Researcher: The target is an effector-associated domain-containing protein from Pseudomonadota: MNGASDFAQRSSEVRHLVATADLPSAIRKTMDLVRDFSGREHLDEVTVVSMTFCEIECGRRRDELNFEAAMQEKKKIARQLLGLVGEVEIHLVEVGHA

The starting antibody Fv, numbered sequentially along each chain, is: VH: EVQLVQSGAEVKKPGSSVKVSCKASGYTFTHQFLNWVRQAPGQGLEWMGEILADGSYLFYAQKFQGRVTITADKSTSTAYMELSSLRSEDTAVYYCARARFYRGFYNLLWYWGQGTTVTVSS VL: DIQMTQSPSSLSASVGDRVTITCRISENIGLDLAWYQQKPGKAPKLLIYAAKNLKDGVPSRFSGSGSGTDFTLTISSLQPEDFATYYCQHYWSSTVTFGQGTKLEIK

Co-folded model of the target and the binder:
């Protein structure tokens, strides 16, 4: 069974995407990760993150959110993704004993 | 078992710096947030900042911005907190703590180090 | 920005008493509040998260309630090991703020 190895590889990919500031890809990969390895509660959480990111981008296009404010909001999103992936990892260890 | 073991007590003079270490074990060091909290004698708890050791996230409480430096060494699974330009009011016990996130978003300080006493006196 | 006030600052009680400690927050934080216990010379310990969830290993005599701006920690029958200082904490996002503490002393 390669589930634990697959999770490790995909979670590492999310962490890399966050580190390189590719939040759209990081959010998408996190949604896939949560769908495959966790459940509705975490999927709802990452869905809210996706909606928040879209709101930030909309505000930038309408010049309603300056660059510094947008970067601060995106930093909060990055933190949320990193924390969520870490909690999914803990959950899998506790449930799977693997 | 998650363990956070901190460096020993320090006595410092005003104007100097202190660097406290926190060695982590029992979890993947680079995957979980680590926080620093201090407590002056007879006072409450004061959060200083947080780090994710993979280099992707670092945040300082506004009060300490400019004086605190939080770092991590992945090869030794050790985090560090350095506070510069010390004053007598920086005398405190300094704790590291590993966070867990309820609902994926928030800091719960789940595991704590034993604390490091730093005394700043002439 | 967010202000947290614990009540009372200290109280004295006897073994077996029911004790109530409150935490008031300057704005609505939903259920995002935790309670910690700290004994002299020791690091704090997490007791309760999300207002009412007991961390594993915490005795059932501890309970939490409240939402929004007003939260309560209750100890239903005080034991000798419960004399300590108790802190509330809100914990959303990257900002961590603690209440000023409530010292619970033996009468």
């Amino acid at each position: 069974m390669n589930g634990a190895s697959d999770f490790a590889q995909r979670s590492s990919e999310v962490r890399h995407l966050v580190a390189t500031a590719d939040l759209p890809s990081a959010i998408r990969k996190t949604m896939d990760l949560v769908r495959d390895f966790s459940g509705r509660e975490h999927l709802d959480e990452v869905t809210v993150v996706s909606m928040t990111f879209c709101e930030i981008e909309c505000g930038r296009r309408r010049d309603e959110l300056n660059f510094e404010a947008a970067m601060q909001e995106k930093k909060k999103i990055a933190r949320q993704l990193l924390g969520l992936v870490g909690e999914v990892e803990i959950h899998l260890v506790e449930v799977g004993h693997a | 078992e998650v363990q956070l073991v901190q460096s020993g007590a320090e006595v410092k003079k005003p104007g100097s710096s202190v660097k406290v270490s926190c060695k982590a074990s029992g979890y993947t060091f680079t995957h979980q947030f680590l926080n620093w909290v201090r407590q002056a004698p007879g006072q409450g708890l004061e959060w200083m900042g947080e780090i994710l050791a993979d280099g992707s996230y670092l945040f300082y409480a506004q009060k300490f911005q400019g004086r605190v430096t939080i770092t991590a060494d992945k090869s030794t699974s050790t985090a560090y907190m350095e506070l510069s330009s010390l004053r007598s009011e920086d005398t405190a016990v300094y704790y590291c703590a590993r966070a867990r996130f309820y609902r994926g978003f928030y800091n719960l300080l789940w595991y704590w180090g034993q604390g490091t006493t730093v005394t700043v006196s002439s | 920005d967010i202000q947290m006030t614990q009540s009372p600052s200290s109280l004295s009680a006897s073994v077996g008493d029911r004790v109530t400690i409150t935490c008031r927050i300057s704005e609505n934080i939903g259920l995002d509040l935790a309670w910690y216990q700290q004994k002299p010379g020791k690091a704090p310990k997490l007791l309760i998260y999300a207002a009412k969830n007991l961390k594993d290993g915490v005795p059932s005599r501890f309970s939490g309630s409240g939402s929004g701006t007003d939260f309560t920690l209750t100890i239903s029958s005080l034991q000798p090991e419960d004399f300590a200082t108790y802190y509330c904490q809100h914990y959303w996002s990257s900002t961590v703020t603690f209440g000023q503490g409530t010292k619970l002393e033996i009468k």

Modeller: All structures and outcomes here are computed predictions, and real binding may differ.

Researcher: Gain, loss or no change from the heavy-chain swap H:R100T?

Modeller: A large predicted loss. H:R100, in CDR-H3, forms a salt bridge with the target's E87 and packs against I90. Threonine is short and uncharged, so it probably cannot do either job, and the complex no longer has a reliable pose.

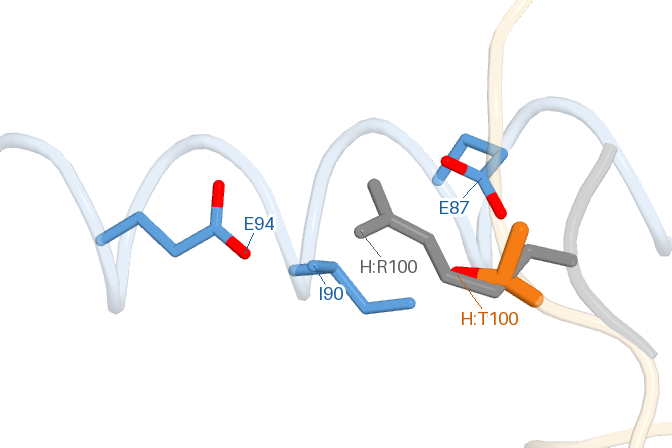
H:R100T laid onto the earlier design's pose near E87, I90 and E94, with the old side chain gray, the new one orange and target residues blue. In every panel, a dashed line is a polar contact in that particular model; only those that persist from model to model count as bonds in the text.

Researcher: Are H:F33Y, H:E50L and H:Y57E together favourable or unfavourable?

Modeller: Strongly unfavourable in the prediction, with no dependable placement. All three original residues meet R79: H:F33 lies against it and L82, H:E50 pairs with its charge, and H:Y57 rests on it and K75. The swaps disturb that whole cluster, so I cannot single one out.

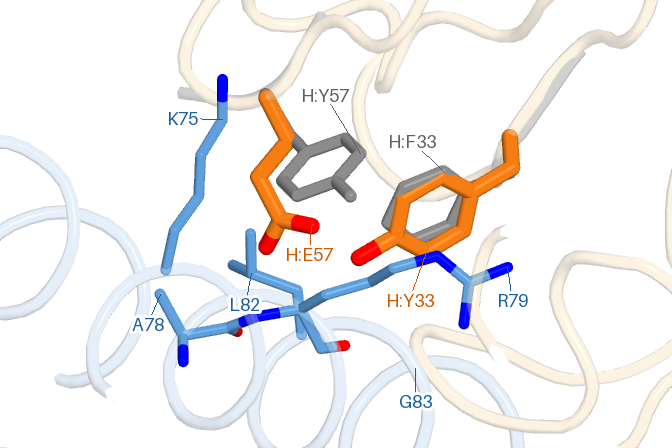
H:F33Y and H:Y57E laid onto the earlier design's pose near K75, R79 and L82.

Researcher: Is H:L58I harmful or helpful?

Modeller: Very harmful, apparently: the model cannot settle on a binding mode. H:L58, in CDR-H2, only grazes K75, so its contacts do not explain this. Isoleucine's branching near the backbone might disturb the loop.

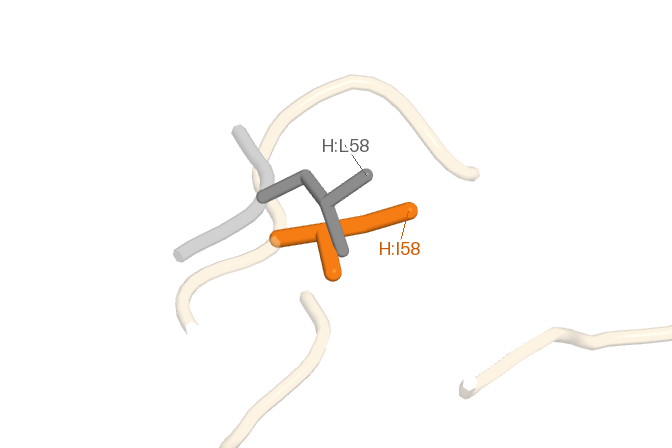
H:L58I, with no target residue close enough to be drawn.

Researcher: Gain, loss or no change from H:F105P?

Modeller: A predicted gain, making this the best design so far. Proline keeps the phenylalanine's packing against Q80, and its backbone now hydrogen-bonds to R79. H:F33 also reaches G83, and H:R103 reaches E41. Proline restricts the backbone, so it may hold CDR-H3 in a shape that fits.

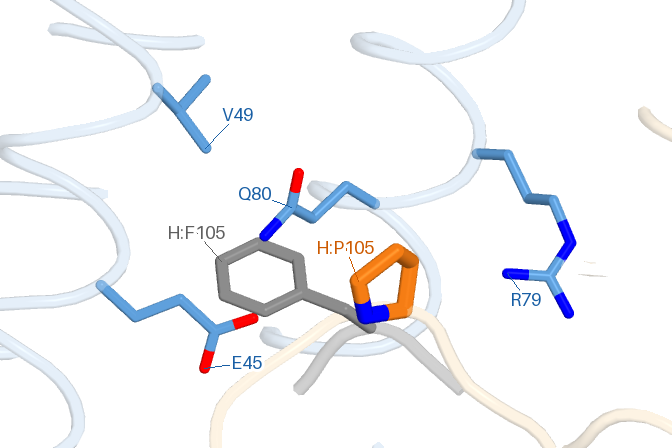
H:F105P near E45, V49, R79 and Q80.

Researcher: With that proline carried forward, are H:L52I, H:S56T and H:Y106E favourable or unfavourable?

Modeller: The prediction is strongly unfavourable, and the pose becomes uncertain. Beforehand, H:L52 packs against L82, H:S56 brushes it, and H:Y106 has no consistent target contact. Either the extra branching in CDR-H2 or the new charge in CDR-H3 could be responsible.

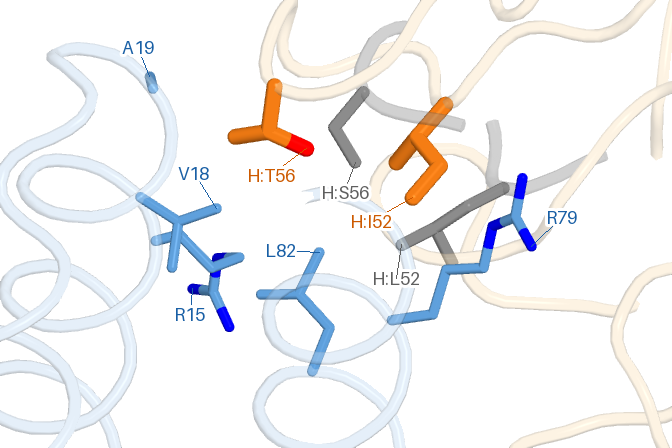
H:S56T and H:L52I near R15, A19 and L82.

Researcher: Is H:Y106P harmful or helpful?

Modeller: Very harmful by prediction, leaving no trustworthy pose. The tyrosine has no lasting contact with the target, so the cause may be indirect. Its ring could support CDR-H3, or a second consecutive proline could distort the loop.

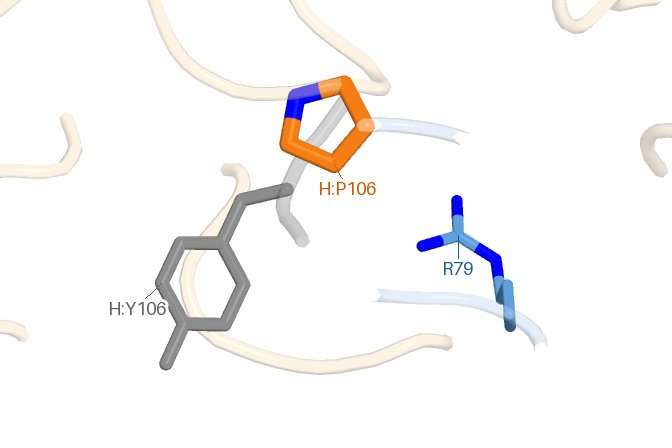
H:Y106P laid onto the earlier design's pose near R79.

Researcher: Gain, loss or no change from H:T28S, H:L52F and H:F101I?

Modeller: A large computed loss, without a convincing complex. H:T28 hydrogen-bonds to E89 and H:L52 contacts L82. H:F101 lies across R79, G83 and E87, and its backbone bonds to E87. Glycine leaves room on a helix for a flat ring, which isoleucine may fill poorly, though the other swaps could matter as much.

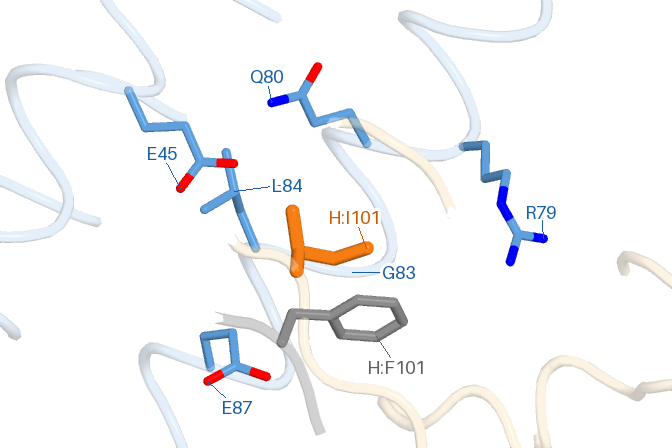
H:F101I near R79, Q80, G83 and E87.

Researcher: Are H:H31N, H:S56E and H:G104R favourable or unfavourable?

Modeller: Strongly unfavourable, as modelled. In CDR-H1, asparagine hydrogen-bonds to S11 and R15 but lacks the histidine's bond to E89. H:E56 makes no regular contact, and H:R104 loses the glycine's backbone bond to E45. H:F33 also slips off R79 and G83, and H:F101 stops packing on E87. New contacts at the edge seem not to offset a loosened centre.

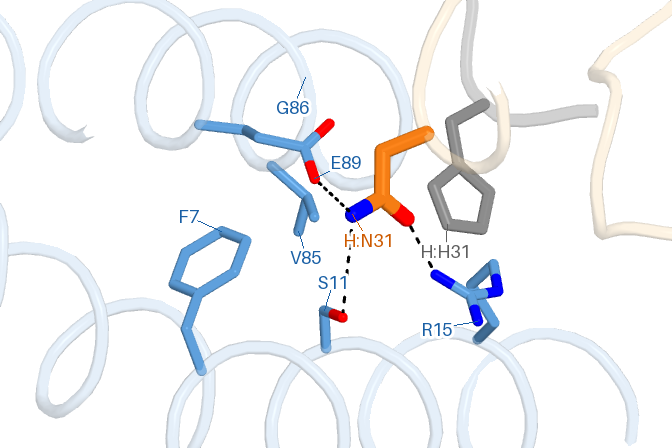
H:H31N near S11, R15 and E89.

Researcher: Is H:L52Y, with the light-chain swaps L:S93N and L:T95Q, harmful or helpful?

Modeller: Helpful in the prediction, and all three enter the best design so far. Tyrosine keeps leucine's contact with L82 while packing against R15 and hydrogen-bonding to it. In CDR-L3, L:N93 bonds to K76, where serine had no steady partner, while position 95 still has none. H:L58 gains a backbone bond to K75, although CDR-H1 gives up some contacts with E89 and G86. Reaching the basic residues with neutral polar groups plausibly helps, but the credit cannot be divided.

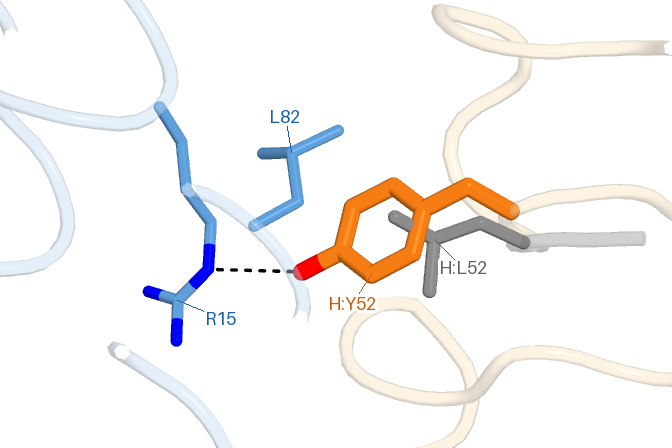
H:L52Y beside R15 and L82.

Researcher: Gain, loss or no change from H:R100K?

Modeller: A large predicted loss, with the pose unresolved. Lysine keeps the positive charge, so charge alone seems insufficient. Arginine's longer reach and flat, hydrogen-bonding tip may be needed to engage E87 while lying against I90.

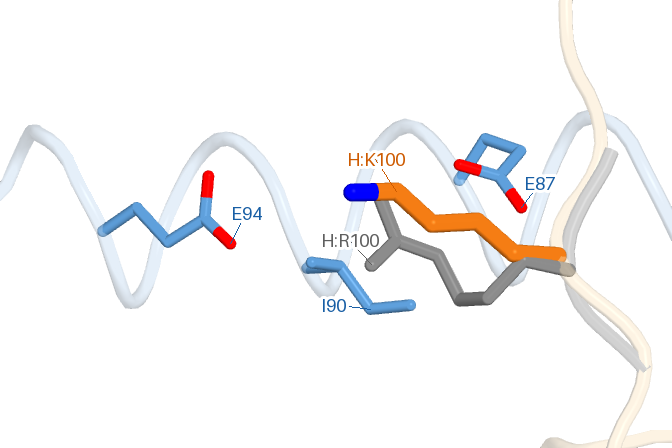
H:R100K near E87, I90 and E94.

Researcher: Is H:R100D favourable or unfavourable?

Modeller: Strongly unfavourable in the model, which finds no secure placement. Aspartate is short and would put a negative charge near E87, probably replacing the salt bridge with repulsion.

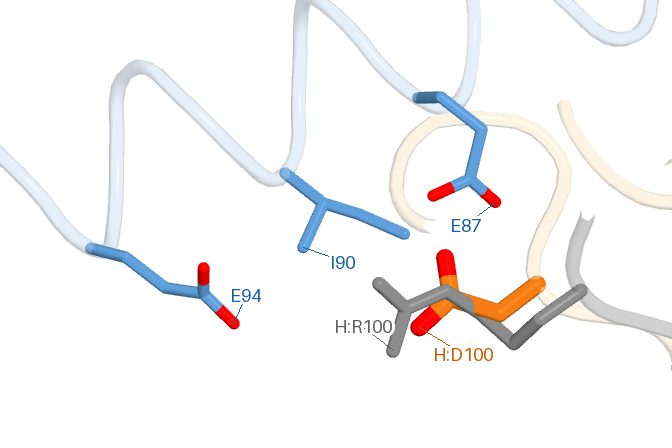
H:R100D laid onto the earlier design's pose near E87, I90 and E94.

Researcher: Is H:R100H harmful or helpful?

Modeller: Very harmful, apparently, and the predicted pose is again unreliable. Histidine has a flat end, but it is shorter and mostly neutral. Every replacement so far fits a need for arginine's length, shape and charge together.

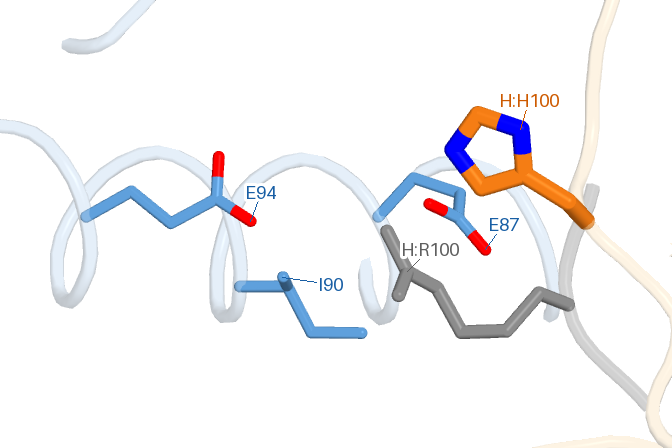
H:R100H near E87, I90 and E94.

Researcher: Gain, loss or no change from H:H31Y with the reversions H:Y52L and H:P105F?

Modeller: A predicted loss. H:Y31 packs against the target's F7 and E89 but lacks histidine's hydrogen bonds to R15 and E89. H:L52 keeps only L82, and H:F105 holds neither R79 nor Q80. Contacts with K75 and K76 go too, while H:T28 and H:Q32 recover bonds. This fits the earlier gains, though H:H31Y clouds the comparison.

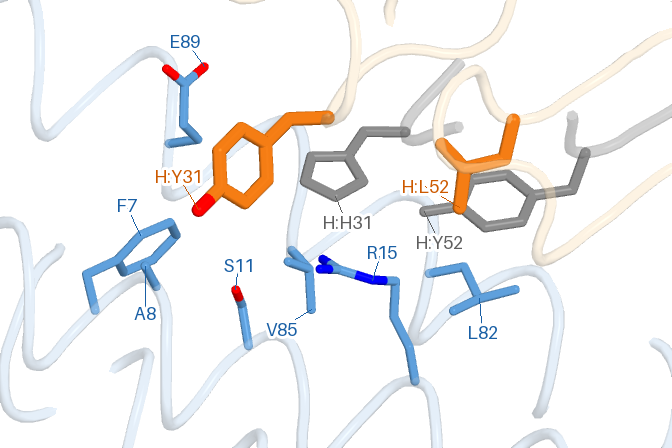
H:H31Y and H:Y52L near F7, R15, L82 and E89.

Researcher: Are H:H31Y, H:F101N and L:S94Y favourable or unfavourable?

Modeller: Strongly unfavourable by prediction, despite new contacts. H:Y31 spreads over F7, R15, V85 and E89 and bonds to S11, L:Y94 packs against the K76 that serine only skimmed, and H:D54 pairs with R15. H:N101 keeps the backbone bond to E87 but trades ring packing on R79 and E87 for a hydrogen bond to R79. Contacts with K75 also disappear. Losing the central ring is a plausible cause, but an unproven one.

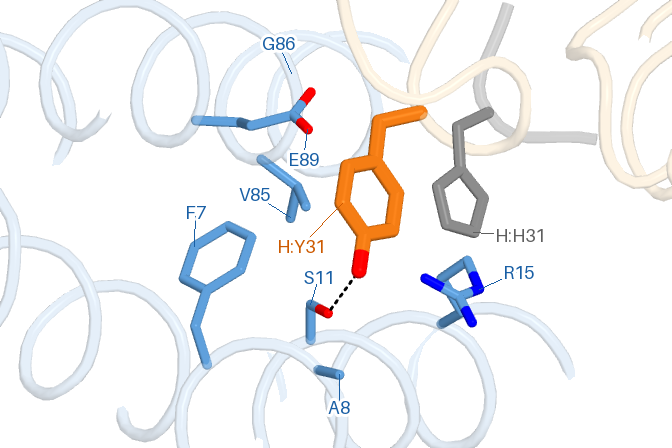
H:H31Y near F7, S11, R15, V85 and E89.

Researcher: Is H:Y57K harmful or helpful?

Modeller: Very harmful, as computed, with no well-defined complex. The tyrosine ring rests against K75 and R79. Lysine removes that broad surface and brings a positive charge between two others, which probably repel it.

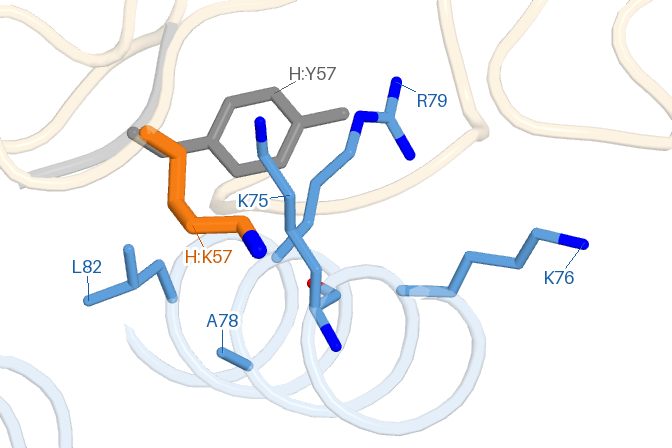
H:Y57K laid onto the earlier design's pose near K75, K76 and R79.

Researcher: Gain, loss or no change from H:H31N alone?

Modeller: A predicted loss. Asparagine still hydrogen-bonds to R15 and E89, but packs against E89 instead of R15. H:T28 and H:Q32 even gain contacts, so the explanation is incomplete. Histidine's ring may simply sit better against the arginine.

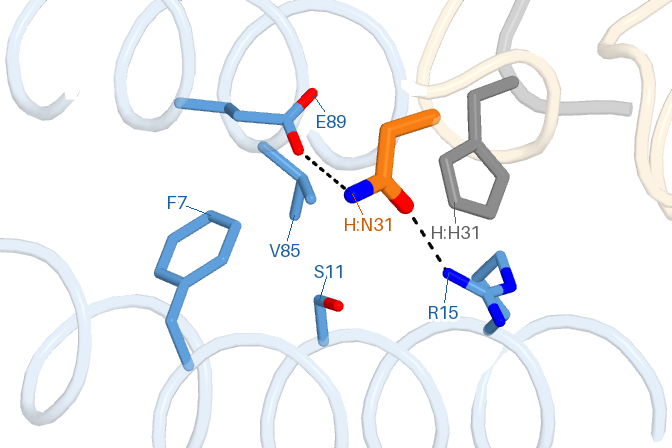
H:H31N near R15 and E89.

Researcher: Is L:Y91Q favourable or unfavourable?

Modeller: Neither; it looks neutral in the prediction and is not kept. The CDR-L3 tyrosine packs against R79 and hydrogen-bonds to it, whereas glutamine hardly reaches it. The heavy chain may already hold R79 well enough.

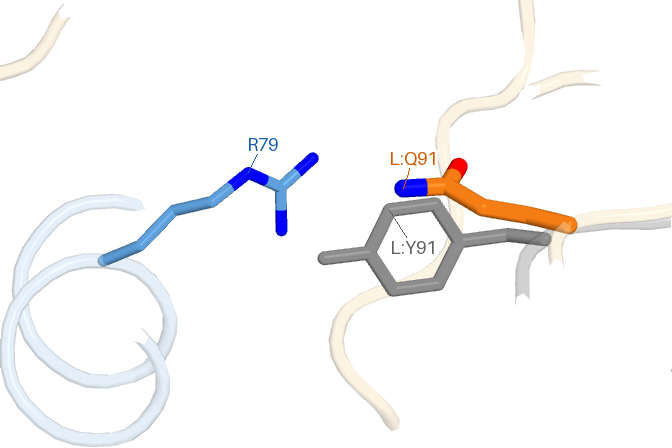
L:Y91Q beside R79.

Researcher: Is H:F33Y alone harmful or helpful?

Modeller: Very harmful, apparently: the model loses confidence in the pose. Phenylalanine fits against R79 and L82, where an added hydroxyl may be crowded or buried without a partner. This swap could account for the earlier loss with H:E50L and H:Y57E, leaving their own effects unknown.

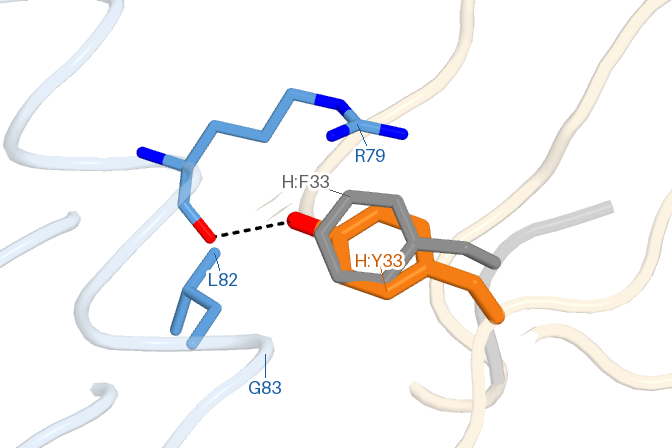
H:F33Y near R79, L82 and G83.

Researcher: Which design is best overall?

Modeller: The one carrying H:L52Y, H:F105P, L:S93N and L:T95Q. It is predicted to bind far better than the start, with a confidently modelled interface: VH: EVQLVQSGAEVKKPGSSVKVSCKASGYTFTHQFLNWVRQAPGQGLEWMGEIYADGSYLFYAQKFQGRVTITADKSTSTAYMELSSLRSEDTAVYYCARARFYRGPYNLLWYWGQGTTVTVSS VL: DIQMTQSPSSLSASVGDRVTITCRISENIGLDLAWYQQKPGKAPKLLIYAAKNLKDGVPSRFSGSGSGTDFTLTISSLQPEDFATYYCQHYWNSQVTFGQGTKLEIK

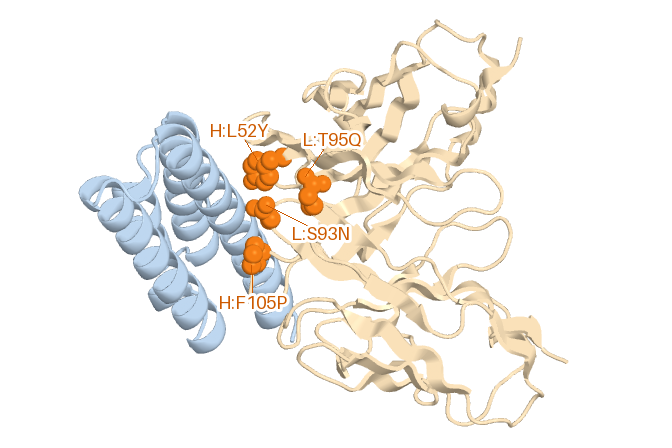
The whole final complex, with the target pale blue, the binder pale orange and side chains that differ from the start as orange spheres.

Researcher: What does this target want from a binder?

Modeller: The predictions favour a close fit along the helix running from K75 to I90. Single swaps support arginine at H:100 for E87 and I90, phenylalanine at H:33 for R79 and L82, tyrosine at H:57 for K75 and R79, histidine at H:31 for R15 and E89, and proline at H:105 beside Q80.

Support is less direct for the H:F101 ring over G83, the H:E50 salt bridge to R79, and glycine at H:104 by E45. H:Y52 reaching R15 and L:N93 reaching K76 are favoured as part of a group, while L:Y91 tolerates glutamine.

The predictions argue against positive charge at H:57, proline at H:106, and trading central packing for peripheral contacts. Even conservative swaps such as H:R100K, H:F33Y and H:L58I are expected to cost a great deal, so a similar side chain is not necessarily a safe one here.